# Mutating a minibinder against ribosomal RNA large subunit methyltransferase H

The starting design is a helical, 72-residue minibinder that lays its first two helices, and the loop between them, against bacterial ribosomal RNA large subunit methyltransferase H. Every structure and binding outcome here comes from computation rather than experiment.

Target sequence: MTVISLLIRIIAVGKIKDFYLQHKIKEFADRINHDFRLEVIEIKDSSPQSEGLKILDILRKDQGYVFALSEEGKEYDSVSFAQRLANISGRINFIIGGPDGLSEEVKSASSELLSLSRMTFTHEIARLLLLEQLYRAAMILNNRKYHRK

Starting binder: MTKAELYDELYDIALDLANTEPGREAGALLLQAAEDGPRGRDLAREGIDRAREVNPDVADRYERVYRELMAQ

This is the structural model for those sequences.
Amino acid sequence: MTVISLLIRIIAVGKIKDFYLQHKIKEFADRINHDFRLEVIEIKDSSPQSEGLKILDILRKDQGYVFALSEEGKEYDSVSFAQRLANISGRINFIIGGPDGLSEEVKSASSELLSLSRMTFTHEIARLLLLEQLYRAAMILNNRKYHRK
Amino acid sequence: MTKAELYDELYDIALDLANTEPGREAGALLLQAAEDGPRGRDLAREGIDRAREVNPDVADRYERVYRELMAQ
């Protein structure tokens, strides 16, 4: 039986400080790694320009396809998101900026902009939302039932 | 339920809503309210009110768990 396994890298600015949110994020990350290969790189929160230089350096070494998370980006439903990911060859990157957002340089270097919701929320909640959508995509692509506790 | 279990449930309920197109915005508000904890009381009220317009059962579940958390 062939399992669809995507190479996913999340490059996120800042740490998750809330204990309960950390636990929920870990739960989804572990579930995603059952089917996909997930790498998470945390960038220290500073300025969008300084963060951007670090992000671009990581991308330069192994470019892949790049989604930059931004409120003006494209929204997908779960099925269309899963299908989009399945049609990308190689590594898929998701960039989550810090409180002050992403630099224009990072956005310009990205393959497309992705919006998870039009509502404003912290980068920490953005990370949880992204992980849940990735888990759902893994379940869709591998014809598995989405499990809740 | 313990505090940890109540927060875990708040996140799950909010995620369920956020994954629907009509509930995406209300769900995002409820996720932020869960992260804010007791300081997120006004945001939780707003999110619950919006959630009730699209999924009353989810709104009732979140509100019930939130009330239990605040009573501790």

On binder helix 1, Y7, Y11 and L15 cover target Y20, L21, F28 and L128, while D8 and D12 pair with target K24. Binder helix 2 runs along target M119, T122 and I125. Each trial mutates the current lead, initially this design, and is judged against it.

## Trial 1: L15K+L29M

L15K+L29M sharply reduces predicted target engagement. No reliable pose emerges. Binder L15 sits against target F28 and L128, where burying a lysine would plausibly be costly, but L29M, beside target M119, may also contribute.

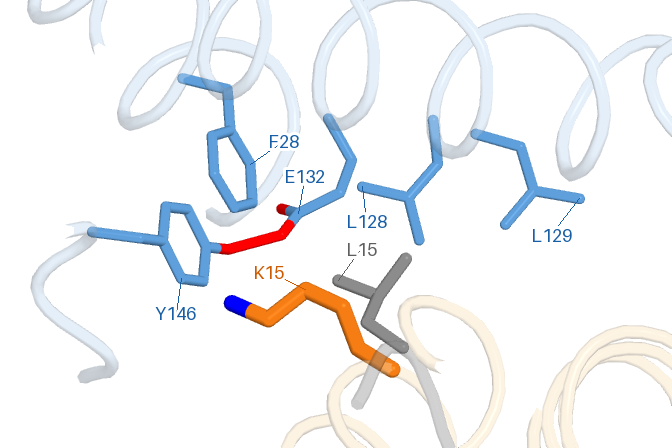
Binder L15K near target F28, L128 and E132, with the old side chain gray, the new one orange and target residues blue. In every panel, a dashed line is a polar contact in that particular model; some don't hold up in repeat predictions, and the text doesn't count them.

## Trial 2: Y7R+L15I+E25K+E35T

With Y7R+L15I+E25K+E35T, predicted binding goes far down. Binder R7 gains a salt bridge to target D18, but I15 no longer reaches target E132, and the short T35 gives up the glutamate's contacts with target L21, T122 and E124. Thinner packing may outweigh the new charge pair.

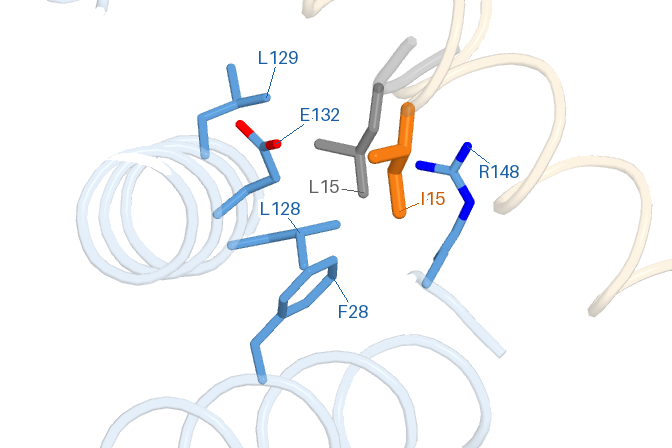
Binder L15I near target F28, L128 and E132.

## Trial 3: Y11V+D16A

For Y11V+D16A, the computed strength of binding shrinks greatly. Binder Y11 spans target Y20, L21, K24 and L128, whereas valine reaches only K24. Alanine at binder 16 also forfeits the salt bridge to target R148, so either truncation could matter.

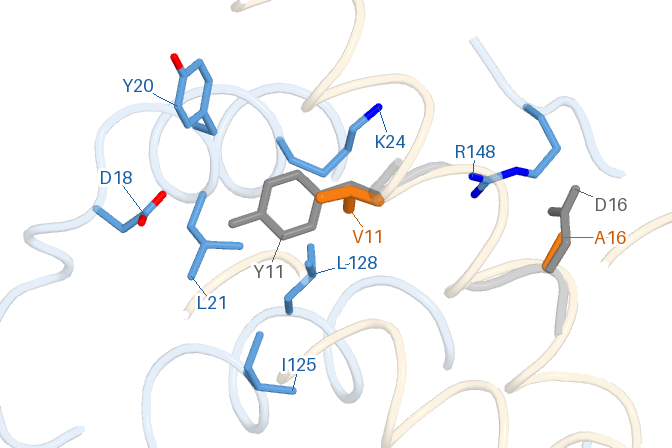
Binder Y11V+D16A with target Y20, L21, K24, L128 and R148.

## Trial 4: E21P

E21P improves predicted engagement and becomes the current lead. The glutamate has no lasting target contact, while proline rests against target E75, Y76 and D77. Proline suits the start of a helix and removes a negative charge near these acids. Some nearby polar contacts disappear, but the binder backbone gains hydrogen bonds to target S78, Q133 and R136, suggesting that the region settles differently.

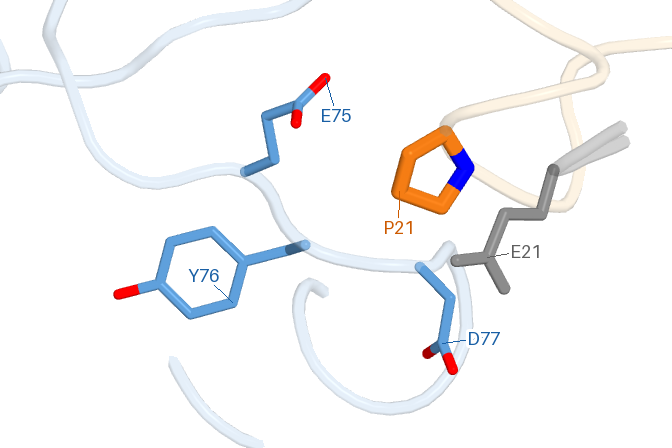
Binder E21P beside target E75, Y76 and D77.

## Trial 5: N19D

With N19D, predicted binding stays about level, and the current lead stands. The binder loop keeps its backbone hydrogen bonds to target S78, which may explain the tolerance. A hydrogen bond to target R136 gives way to simple packing.

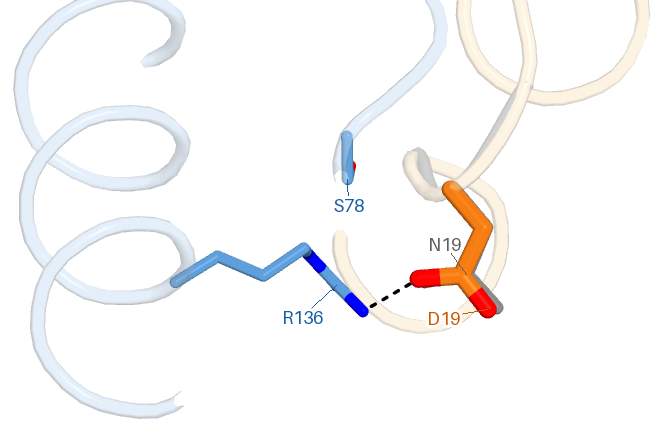
Binder N19D with target S78 and R136.

## Trial 6: K3R+A18E

For K3R+A18E, modelled binding weakens. Binder R3 lies against target Y20 as lysine does. Glutamate at binder 18 only grazes target L116, S117, F121 and L129, and backbone bonds to target S78 and Q133 vanish. A larger, charged residue may unseat the loop.

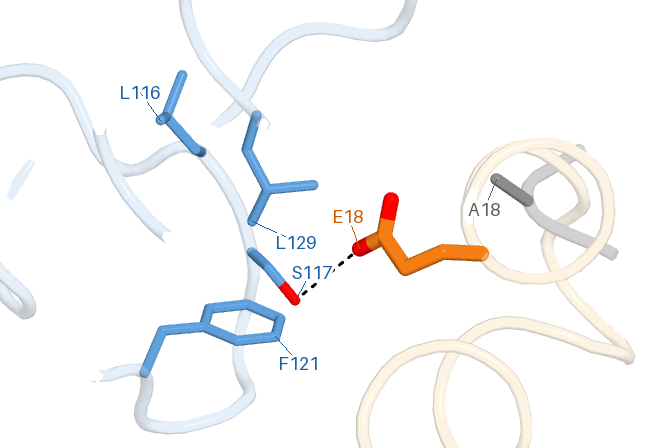
Binder A18E near target L116, F121 and L129, with the old binder laid onto the new pose.

## Trial 7: D8S

D8S leaves predicted engagement comparable to the current lead and is not kept. Serine trades a salt bridge with target K24 for a hydrogen bond, but also removes a like charge near target E27. These effects may cancel.

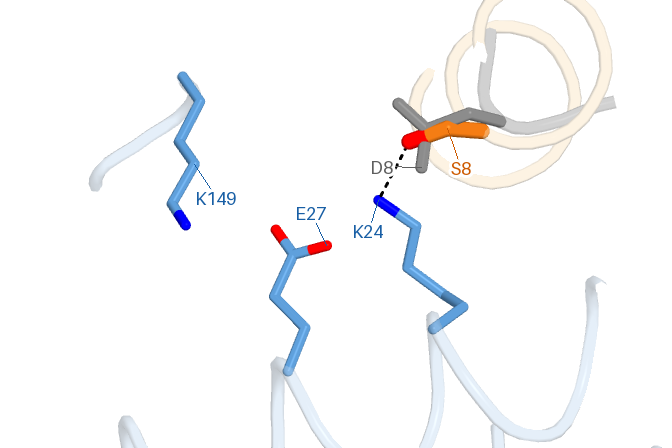
Binder D8S with target K24, E27 and K149.

## Trial 8: A4L+E35Y

With A4L+E35Y, predicted binding goes up, and both mutations enter the current lead. Binder L4 extends the contact with target Y20 to H23. Binder Y35 replaces an acid uncomfortably near target D18 and E124 with a neutral ring that lies against both, plus L21 and I125. Either change could supply the gain.

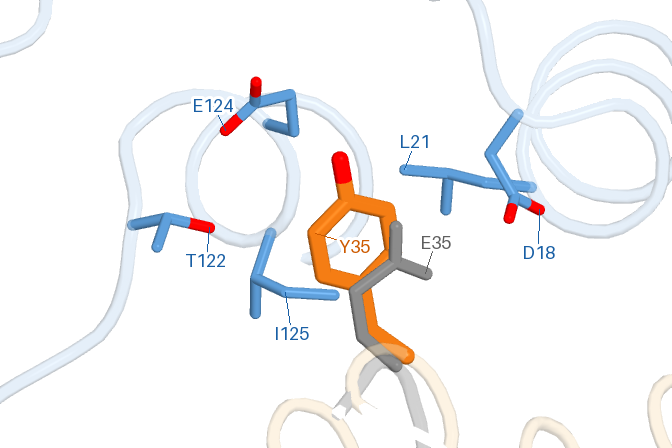
Binder E35Y among target D18, L21, E124 and I125.

## Trial 9: K3E+N19D

For K3E+N19D, the computed strength of binding holds about steady, so neither is kept. Binder E3 still touches target Y20 and adds a hydrogen bond to it, while D19 preserves the backbone bonds to target S78. Binder position 3 appears to accept either charge.

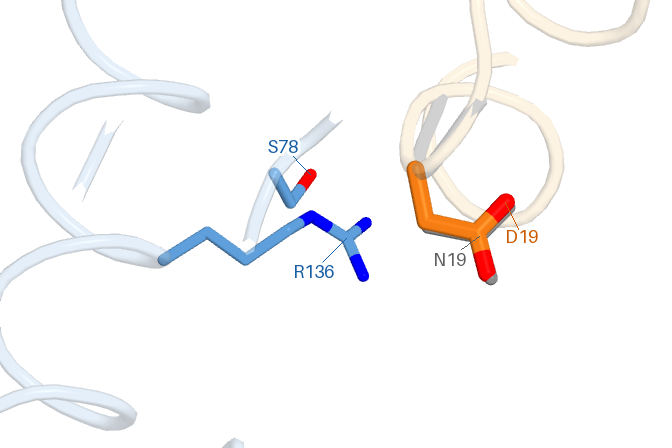
Binder N19D beside target S78 and R136.

## Trial 10: L4Y+T20I+E25Q+A28E

L4Y+T20I+E25Q+A28E greatly reduces predicted engagement. Binder Y4 keeps leucine's partners, but I20 and Q25 make no lasting target contact. Binder E28 hydrogen-bonds to target S117 while bringing charge against target F121. Backbone bonds to target S78, Q133 and R136 are lost, suggesting a shifted loop.

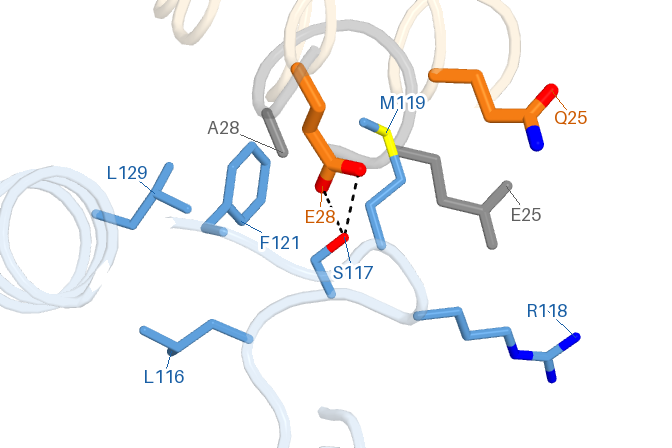
Binder A28E and E25Q near target S117, M119 and F121.

## Trial 11: R24K+R50Q

With R24K+R50Q, predicted binding goes down. Binder R24 hydrogen-bonds to target Q133 and the backbones of target Y76 and L116. Lysine, lacking arginine's broad array of donors, pairs with target E75 instead. Binder position 50 also loses touch with target M119, so the cost may be shared.

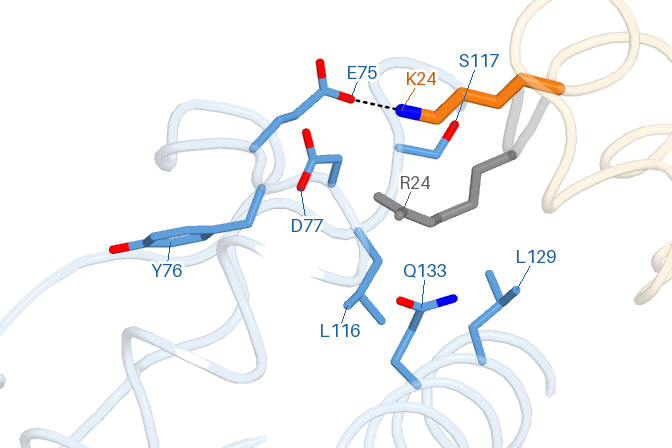
Binder R24K with target E75, Y76, L116 and Q133.

## Trial 12: L4M+D8E+A28Q+L31K

For L4M+D8E+A28Q+L31K, modelled binding shrinks drastically. Without a dependable pose, new contacts cannot be read. One suspect is the lysine replacing binder L31, which lies against hydrophobic target I125 and L129.

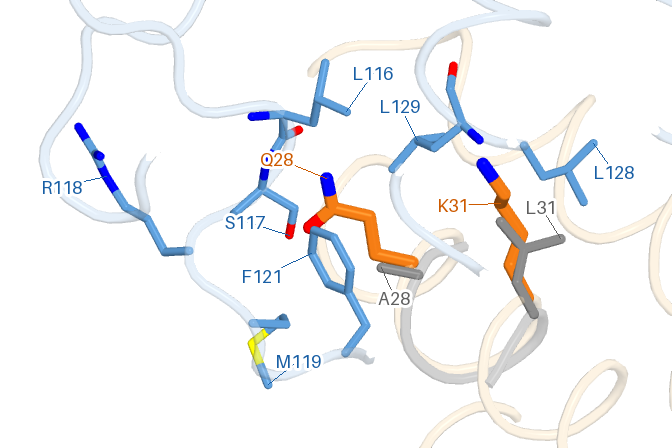
Binder L31K and A28Q near target F121, L128 and L129, with the variant laid onto the earlier design's pose.

## Trial 13: L31F+R50M

L31F+R50M severely reduces predicted engagement. The pose is again uncertain. Phenylalanine keeps binder position 31 hydrophobic but may be too bulky beside target I125 and L129. R50M, near target M119, cannot be ruled out.

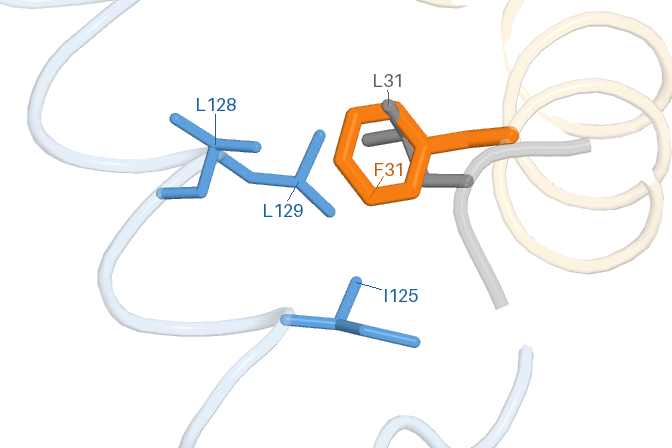
Binder L31F near target I125, L128 and L129.

## Trial 14: D8E+E25D+Y35A+A44Y

With D8E+E25D+Y35A+A44Y, predicted binding falls steeply. Binder E8 switches its salt bridge from target K24 to K149, D25 hydrogen-bonds to target S117, and Y44 stays off the interface. Of the tyrosine's partners, binder A35 retains only target I125, a plausible source of the loss.

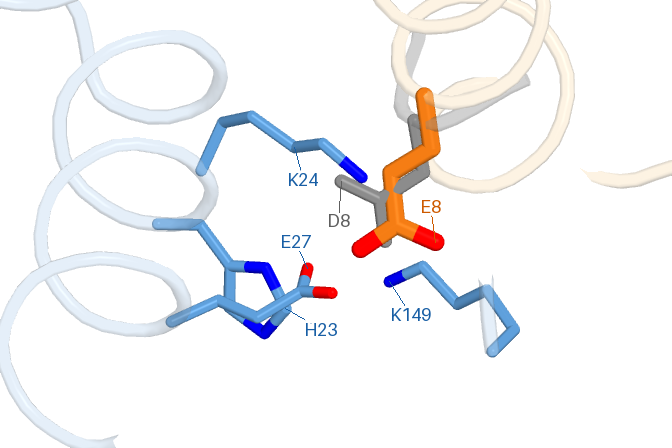
Binder D8E with target H23, K24, E27 and K149.

## Trial 15: D16E+N19D+E25R+A28V

For D16E+N19D+E25R+A28V, the predicted strength of binding grows, and all four join the current lead. Binder R25 turns repulsion from target E75 into a salt bridge, V28 offers target F121 a larger hydrophobic group, and D19 adds a side-chain hydrogen bond to target S78. Binder E16 loses the salt bridge to target R148. Since N19D alone changes little, the other mutations or their combination probably matter more.

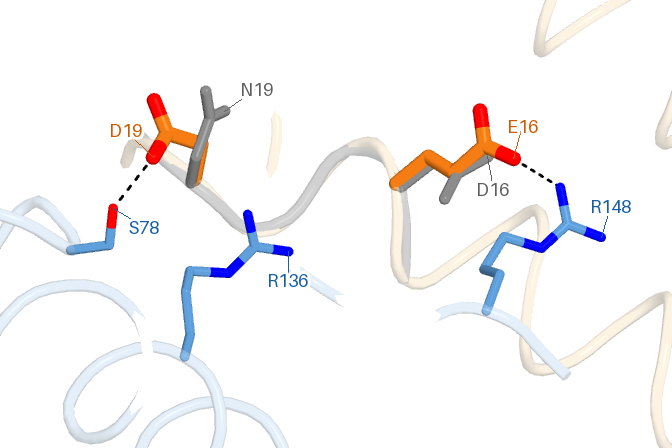
Binder N19D and D16E with target S78, R136 and R148.

## Trial 16: A18F+Q32N+Y35H+R61W

A18F+Q32N+Y35H+R61W greatly reduces predicted engagement. Binder F18 touches target L129 but loses the backbone bond to target Q133. The shorter N32 bonds to the backbone of target T120 instead of T122, H35 misses target L21, and W61 makes no lasting target contact. Several anchors change together, leaving the cause unresolved.

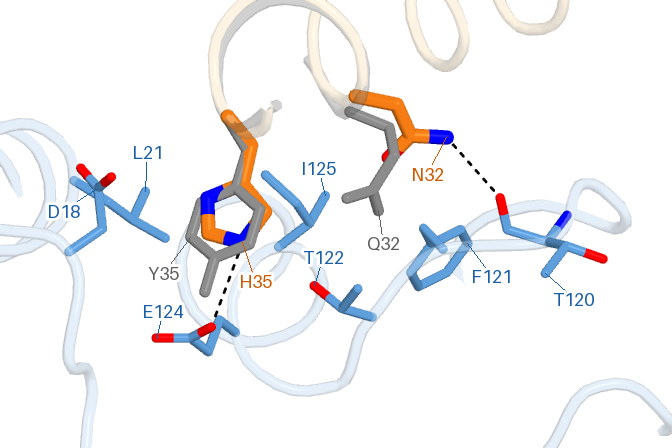
Binder Y35H and Q32N near target L21, T120, T122 and E124.

## Trial 17: E16D+D19K

With E16D+D19K, predicted binding goes down. Binder D16 restores the salt bridge to target R148, but K19 brings positive charge near target R136 and R148 and loses the bonds to target S78. The loop's attachment seems to matter more than the recovered pair.

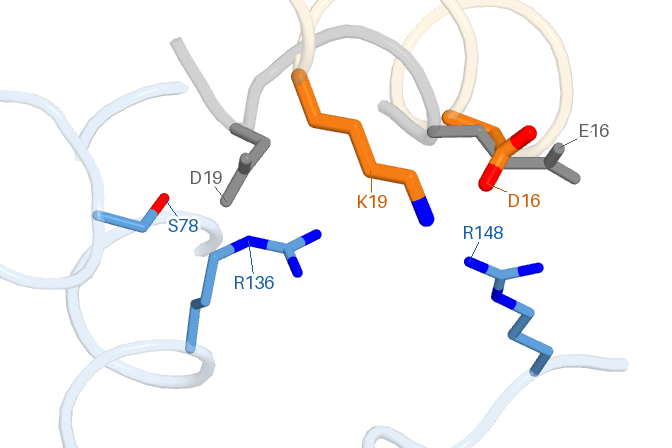
Binder D19K and E16D with target S78, R136 and R148.

## The final design

The best design comes from trial 15 and carries A4L+D16E+N19D+E21P+E25R+A28V+E35Y. It is predicted to bind far better than the start, with a confidently modelled interface.

Final binder: MTKLELYDELYDIALELADTPPGRRAGVLLLQAAYDGPRGRDLAREGIDRAREVNPDVADRYERVYRELMAQ

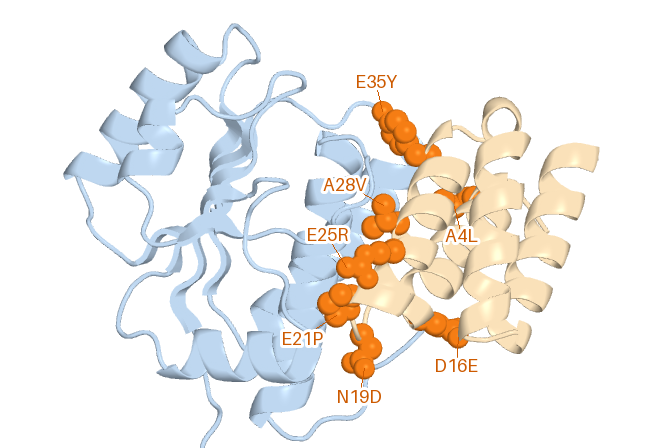
The final complex, with the target pale blue, the binder pale orange and side chains that differ from the start as orange spheres.

## What this target wants from a binder

Most mutations arrive in groups, so individual preferences are inferences. On binder helix 1, the predictions favor leucine at 4 and tyrosine at 11 along target Y20 to K24, and leucine at 15 against target F28. Binder positions 3 and 8 tolerate some polar substitutions.

Around the binder loop, they favor alanine at 18, aspartate or asparagine at 19 beside target S78, and proline at 21 against target E75 to D77. The proline is the only gain isolated to one mutation.

On binder helix 2, they favor arginine at 24 for hydrogen bonding and at 25 opposite target E75. Valine at 28 and leucine at 31 cover target F121 and I125, glutamine at 32 reaches target T122, and tyrosine at 35 spans target D18, L21 and E124.

The predictions disfavor designs with bulk at binder 18 or 31, lysine at 19 or 24, charge at 15, 28 or 31, or small side chains at 11 and 35. New salt bridges appear to be poor compensation for lost packing or a displaced loop.